The target is a bacterial DUF1330 domain-containing protein.

Target sequence: MEENHQNINKEGLAVLSTFDESTPVFMLNYLNYKEQVSSTGKTGKETYKEYMKAAFPFFQKIEAEIIFKGKPMTTIIGPSEEKLWDEVLIVKYANKNEFFKLMQFKEYPRELRASALSDSRLICCKL

Starting binder sequence: SIADRDTPVPELLAVLVPLLYDPNPTAAQLDDFERGVRKAYRRIAASPGAGTPKGQSELREAPMHLFLVKVIRKGSYRF

Predicted structure:
Amino acid sequence: MEENHQNINKEGLAVLSTFDESTPVFMLNYLNYKEQVSSTGKTGKETYKEYMKAAFPFFQKIEAEIIFKGKPMTTIIGPSEEKLWDEVLIVKYANKNEFFKLMQFKEYPRELRASALSDSRLICCKL
Amino acid sequence: SIADRDTPVPELLAVLVPLLYDPNPTAAQLDDFERGVRKAYRRIAASPGAGTPKGQSELREAPMHLFLVKVIRKGSYRF
């Protein structure tokens, strides 16, 4: 079975597409990194760092910013035995159209991002 | 048919959203919608109003419509 965590959620896109054009969009990235990327021998974390560097020029063409990046360390409320994500990254987009502009860049390093991750979520929030 | 007329931009989204929920859209529906989207934005870009705030606001939605067409067409779209 293909890794479902890499697939676009059509229902989620339908919701996002109906946001007002001026509403800021917050994309919550929950990331688990591969121990090793077999094609390169690098870790998933190193590979994701390469992805971020490769993605940077595309982010410069849109109105977006990283507003949070951090490593989950411990659960304060909830079951302690559940595994935590390796990293949480929150990107603020000025509006939905800035996000869709990013998705339309043909040379956006999608495969590099995908190769780094053993599991992930991208969850859209607004205020 | 969307491609056979000058479909307004707000109407494009109204057609698109149901297609996102359609598990088996026909190739004809997708071809019609994609041509309609491209025709609508080509018309706006060539119009006297393209430089106005309204024209620019509509043109900014083109990436959304084009990306959603890709997603609908592929069925299971890997990011």
């Amino acid at each position: 079975m293909e890794e479902n965590h890499q697939n676009i959620n059509k229902e989620g896109l339908a919701v996002l597409s109906t946001f007002d054009e001026s509403t800021p969009v917050f994309m919550l990235n929950y990331l688990n990194y591969k121990e090793q990327v077999s094609s390169t021998g690098k870790t998933g974390k190193e590979t994701y760092k390469e992805y971020m560097k490769a993605a940077f020029p595309f982010f410069q063409k849109i109105e977006a910013e990283i507003i949070f990046k951090g490593k989950p360390m411990t659960t304060i409320i909830g079951p302690s035995e559940e595994k935590l994500w390796d990293e949480v990254l929150i990107v603020k987009y000025a509006n939905k159209n800035e996000f869709f502009k990013l998705m339309q860049f043909k040379e956006y390093p999608r495969e590099l991002r995908a190769s780094a991750l053993s599991d992930s979520r991208l969850i859209c929030c607004k205020l | 048919s969307i491609a056979d007329r000058d479909t307004p931009v707000p109407e494009l989204l109204a057609v698109l959203v149901p297609l996102l929920y359609d598990p088996n859209p026909t190739a004809a529906q997708l071809d019609d919608f994609e041509r309609g989207v491209r025709k609508a934005y080509r018309r706006i870009a060539a119009s006297p109003g393209a430089g106005t705030p309204k024209g620019q606001s509509e043109l900014r939605e083109a990436p959304m419509h084009l990306f959603l067409v890709k997603v609908i067409r592929k069925g299971s779209y890997r990011f």

Computation, rather than experiment, supplies every structure and binding outcome described here.

Step 1 makes the swap L20Y in the binder's first helix. Predicted affinity turns out far lower than for the starting design, which serves as the baseline until a variant improves on it. L20 rests against target A14, whereas the tyrosine variant cannot be placed reliably on the target. A plausible reading is that the space beside this small alanine suits leucine but not a bulky ring with a polar tip. L20 stays.

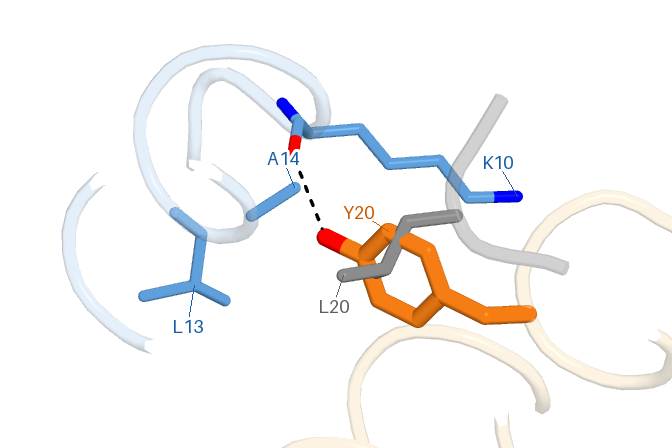
Close-up of L20Y with target K10, L13 and A14, showing the old side chain in gray, the new one in orange and target residues in blue. Dashes in these pictures mark polar contacts in a single prediction; the text follows the consensus of the predictions, so the two can differ.

Step 2 combines F67Y+V71M in the third helix. Predicted affinity for the pair is compromised. In the baseline, F67 nestles among target I8, L13, F100, M103 and Q104, with a backbone hydrogen bond to Q104, while V71 covers target I8, K10 and L13. The variant's position is too uncertain to assign new contacts. Burying a hydroxyl in this mostly nonpolar patch could be costly, as could fitting a longer methionine, but the effects cannot be separated. Neither swap is kept.

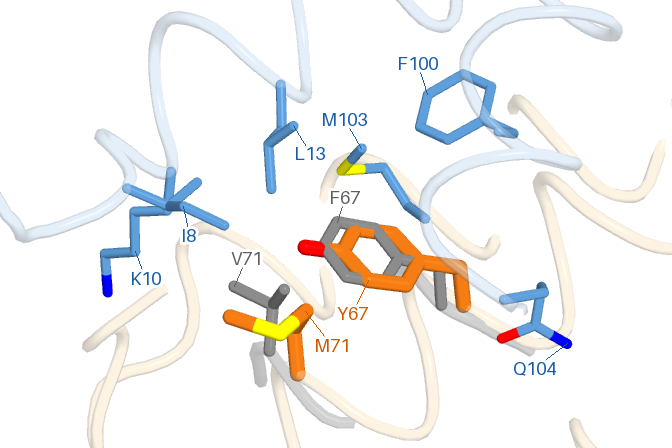
Close-up of F67Y+V71M with target I8, K10, L13, F100, M103 and Q104.

Step 3 tries R60Q+F67D, also in the third helix. In the prediction, this variant looks like a far worse binder than the baseline. R60 only grazes target N97 beforehand, while F67 occupies the hydrophobic patch, and no dependable arrangement of the complex emerges afterward. Aspartate is the likelier cause, since it replaces a large nonpolar ring with a charge that needs water or polar partners, although R60Q may contribute. Both are dropped.

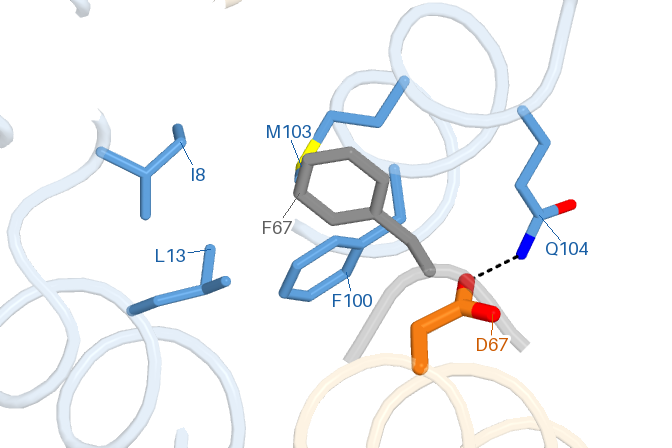
Close-up of F67D with target I8, L13, F100, M103 and Q104.

Step 4 introduces Y21K in the first helix. With this swap, the binder is predicted to hold the target more tightly. Y21 lies against target E11 and A14, and K21 retains only A14. Elsewhere, binder F67 loses touch with target I8 and L13. These losses do not explain a gain. Lysine's positive charge may suit the neighborhood of the acidic E11, though no salt bridge appears. The K21 variant becomes the baseline.

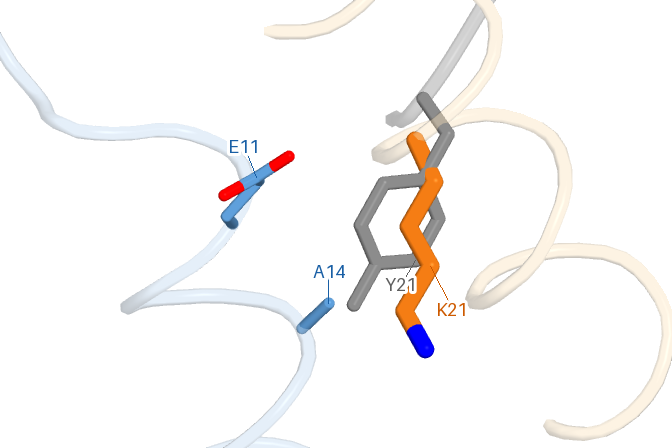
Close-up of Y21K with target E11 and A14.

Step 5 makes F33L in the second helix. Computed affinity following the swap turns out higher. Neither residue has a lasting contact with the target, but the interface shifts. Binder F67 regains target I8 and L13, and binder L20 reaches target K10. Meanwhile, binder K21 leaves target A14, binder L68 leaves target F100, and the backbone hydrogen bond from F67 to target Q104 disappears. The smaller side chain may change how the binder's helices settle together. F33L is carried forward.

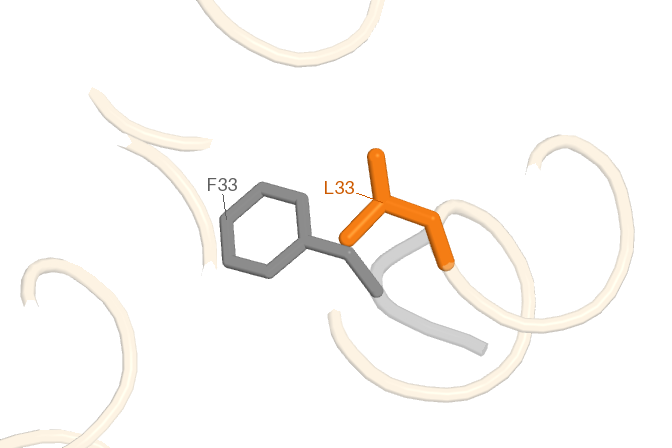
Close-up of F33L, with no target residue near enough to draw.

Step 6 tests M64V in the third helix. Modelled affinity is severely compromised. M64 spans target S17, K96 and F100, whereas valine touches N97 and F100. The hydrogen bond between binder K70 and target Q104 also goes. Methionine's long, flexible chain probably bridges a gap that valine cannot, and valine's branching next to the backbone is generally less favorable in a helix. M64 stays.

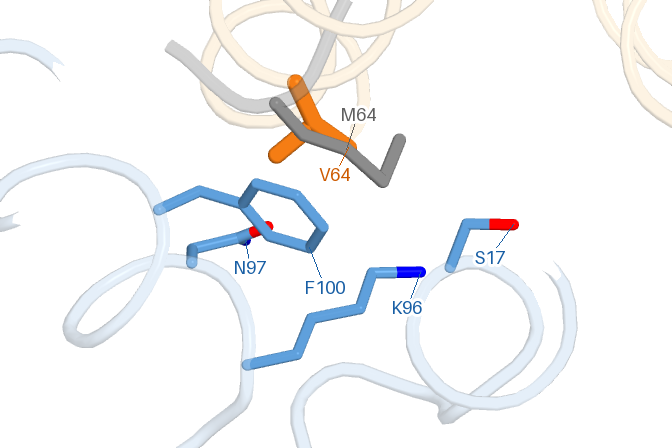
Close-up of M64V with target S17, K96, N97 and F100.

Step 7 reverses a charge in the third helix with K70E. The variant looks like a better binder than the baseline in the model. Both lysine and glutamate hydrogen-bond to target Q104, whose amide can act as donor or acceptor, so the partner is unchanged. The advantage may be electrostatic, because this part of the target carries the basic residues K101, R110 and R113. E70 joins the baseline.

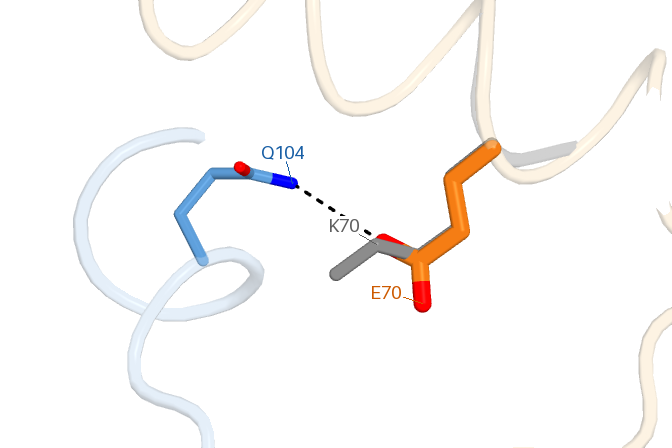
Close-up of K70E with target Q104.

Step 8 makes L30V in the second helix. With this swap, the binder is expected to hold the target far more loosely. Position 30 has no persistent target contact before or after. However, binder L13 loses target S17, and binder F79 gives up target Y108 and R110 while picking up R113. Shortening the side chain may disturb the internal packing that positions these residues. The baseline is unchanged.

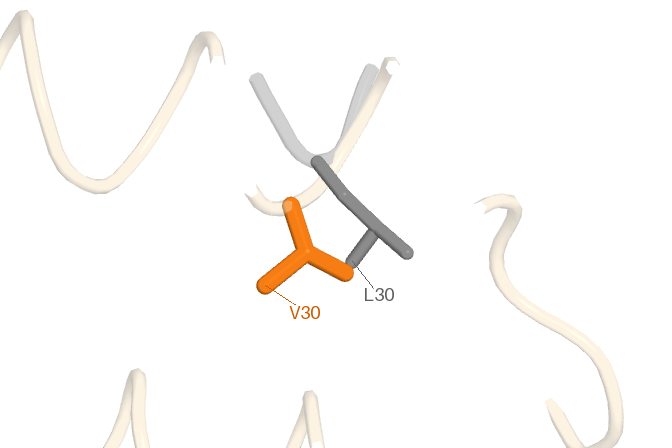
Close-up of L30V, with no target residue within drawing range.

Step 9 pairs that swap with one in the third helix, giving L30V+V69L. Predicted affinity turns out higher than the baseline's. Neither position engages the target steadily in either form, and the loss of contact between binder F79 and target I8 does not explain the gain. Comparison with step 8 is more informative, since adding V69L more than offsets the cost of L30V. Perhaps the larger residue at 69 fills space vacated at 30, although V69L alone is untested. Both swaps are carried forward.

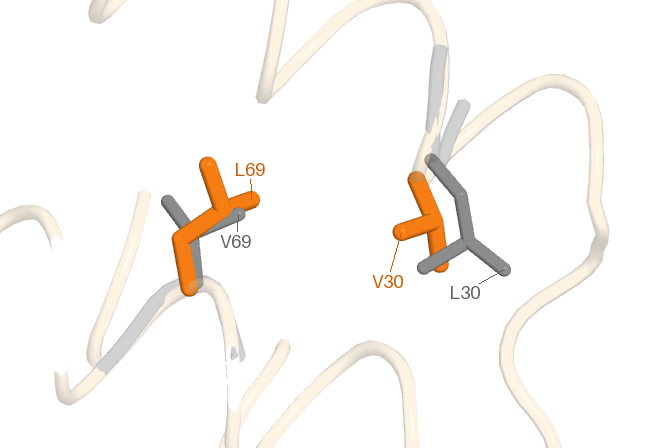
Close-up of L30V+V69L, with no target residue close enough to show.

Step 10 places R78I in the binder's C-terminal loop. Computed affinity is essentially unaltered. R78 lies along target Q6, hydrogen-bonds to it and forms a salt bridge with target E111. Isoleucine keeps only the packing against Q6. The polar interactions seem to bring little net benefit, as is common where water competes for the same groups. The baseline keeps R78.

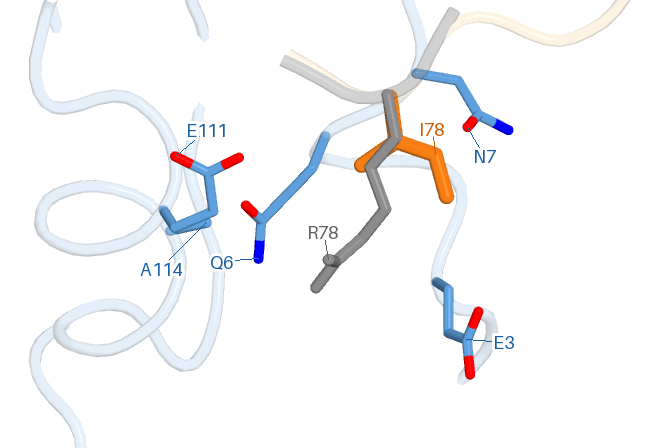
Close-up of R78I with target E3, Q6, N7, E111 and A114.

Step 11 shortens an acidic side chain in the third helix with E61D. The modelled variant looks like neither a better nor a worse binder than the baseline. The salt bridge from E61 to target K96 gives way to a hydrogen bond from D61 to target N97, and binder R60 gains a backbone hydrogen bond to N97. One polar arrangement apparently substitutes for another. E61 stays.

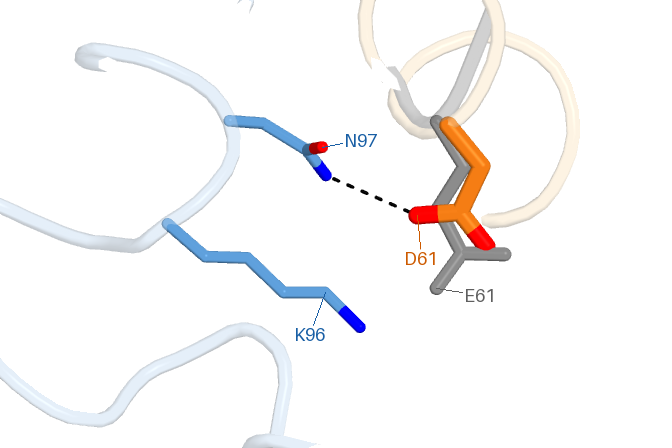
Close-up of E61D with target K96 and N97.

Step 12 makes N24S in the loop after the first helix. This variant is predicted to bind the target much as the baseline does. Neither asparagine nor serine maintains contact with the target, and both are small polar residues common in loops, which may explain the tolerance. The swap is not adopted.

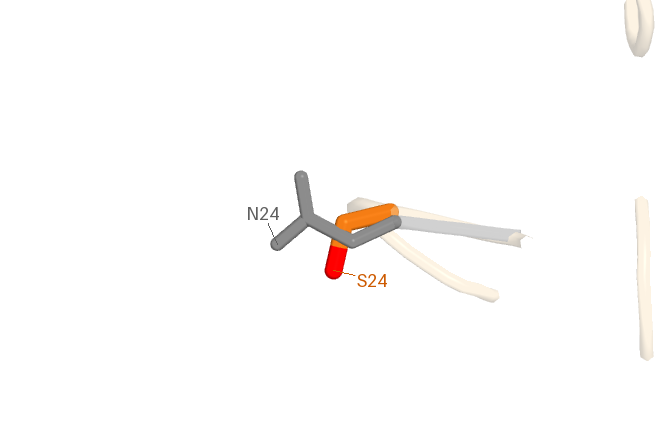
Close-up of N24S, with no target residue near enough to appear.

Step 13 combines V71I+F79H, in the third helix and at the C terminus. Expected affinity following these swaps turns out lower. V71 touches target I8 and K10, but isoleucine retains only K10. F79 sits against target M103, Y108, R110 and R113, and its backbone hydrogen-bonds to that of target Q6, whereas histidine merely brushes Q6. The smaller, more polar ring may be poorly suited to that pocket, though the loss cannot be assigned to either swap alone. Both are set aside.

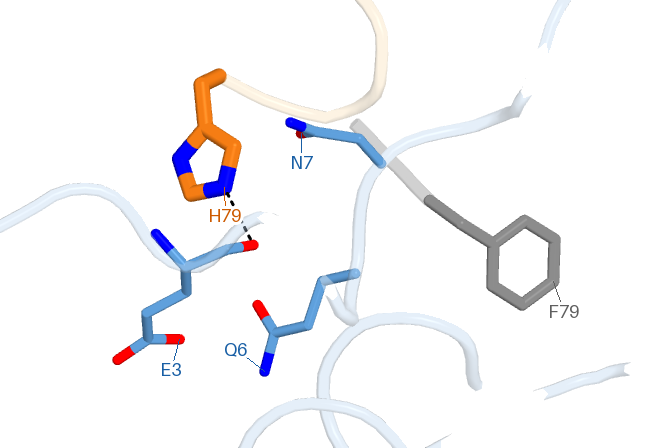
Close-up of F79H, with the old binder laid onto the new pose and target E3, Q6 and N7 drawn.

Step 14 tries F79W at the same terminal position. Predicted affinity is about the same. Tryptophan preserves the backbone bond to target Q6 and the packing against M103, Y108 and R110, and exchanges target R113 for I8. Binder R78 gains a backbone hydrogen bond to target R110, while binder K74 brings its own positive charge near that arginine. The pocket seems to accept a larger aromatic ring, with gains and costs perhaps cancelling. F79 stays.

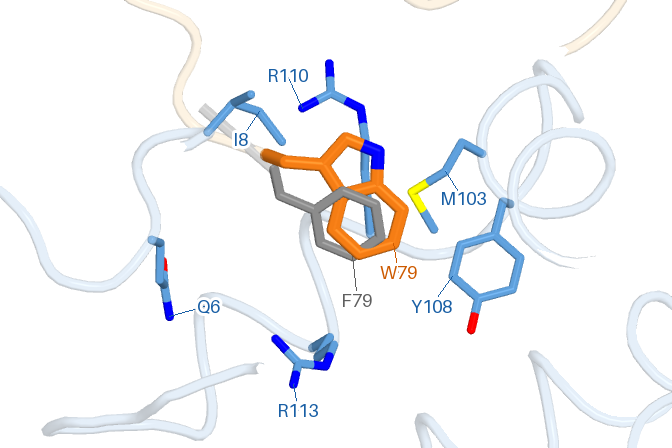
Close-up of F79W with target Q6, I8, M103, Y108, R110 and R113.

Step 15 introduces Y77N in the C-terminal loop. In the prediction, the variant looks neither stronger nor weaker than the baseline. Tyrosine's packing against target I8 and hydrogen bond to R110 give way to asparagine's contact with target N7 and hydrogen bond to K10. The backbone pairing with I8 survives, suggesting that it matters more than the side chain does.

Other contacts adjust as well. Binder E70 forms a salt bridge with target R110, binder R60 leans against target E21, and binder F79 replaces F67 against target I8. Binder G75 loses its backbone hydrogen bond to target K10. The baseline retains Y77.

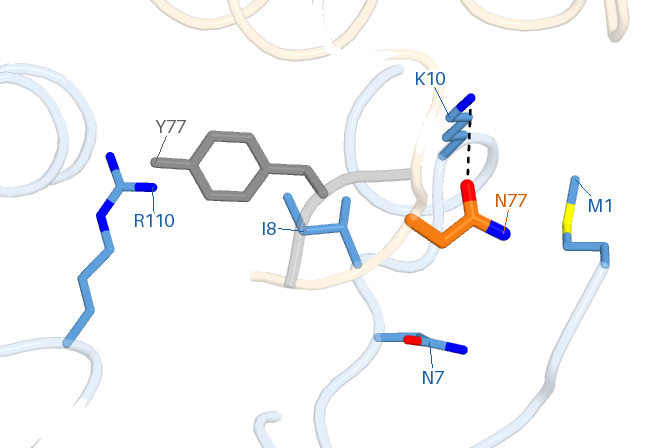
Close-up of Y77N with target M1, N7, I8, K10 and R110.

Step 16 makes R60N in the third helix. With this swap, the binder is expected to hold the target about as tightly as before. Arginine's salt bridge with target E21 is lost, and N60 makes a backbone hydrogen bond to target N97. As at binder positions 61 and 78, the charge pair appears dispensable. R60 stays.

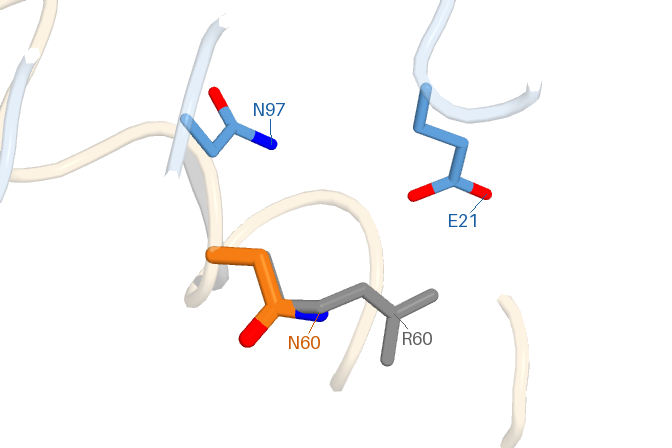
Close-up of R60N with target E21 and N97.

Step 17 tests P63H in the third helix. Computed affinity turns out far lower. P63 fits against target F100 and K101, while histidine only skims target Q104. Binder F67 also loses target I8 and L13, although binder L68 gains target F100. Proline is often unwelcome in helices, but here its compact nonpolar ring probably permits a close approach that histidine disrupts. The swap is not kept.

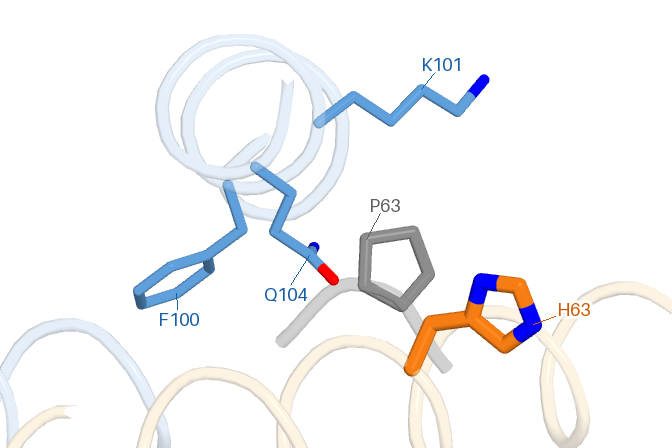
Close-up of P63H with target F100, K101 and Q104.

The best design of the series is the baseline set in step 9, carrying Y21K+L30V+F33L+V69L+K70E. It is predicted to bind far better than the starting design, and its interface is modelled with confidence.

Final binder sequence: SIADRDTPVPELLAVLVPLLKDPNPTAAQVDDLERGVRKAYRRIAASPGAGTPKGQSELREAPMHLFLLEVIRKGSYRF

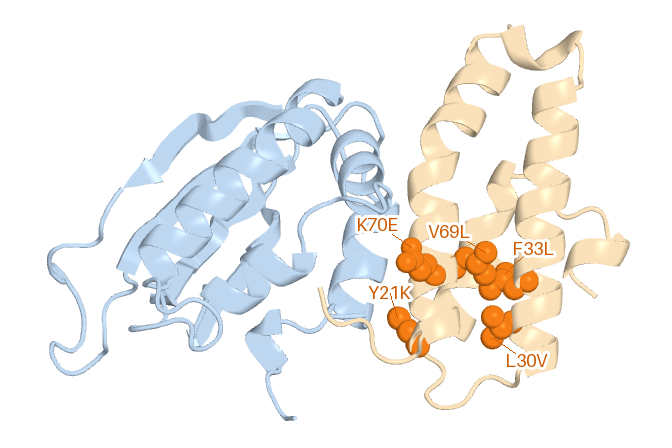
The whole final complex, with the target in pale blue, the binder in pale orange and side chains that differ from the start as orange spheres.

The predictions favor a binder whose third helix lays well-fitted nonpolar side chains across target I8, L13, F100 and M103. That means a compact proline at binder position 63, a long methionine at 64 and phenylalanine at 67, supported by L68 and V71. The first helix adds L20 against target K10 and A14. The binder's tail pairs its backbone with target Q6 and I8 and ends in a large aromatic residue, phenylalanine or tryptophan, beside target M103 and Y108.

Around this center, the predictions prefer lysine to tyrosine at binder position 21 and glutamate to lysine at 70, while positions 24, 60, 61, 77 and 78 tolerate the swaps tried. Away from the interface they favor L33, and V30 when L69 accompanies it. They argue against V30 without that partner, tyrosine at 20, histidine at 63 and valine at 64. On the evidence of paired swaps only, they also discourage more polar or charged replacements for the phenylalanines at 67 and 79.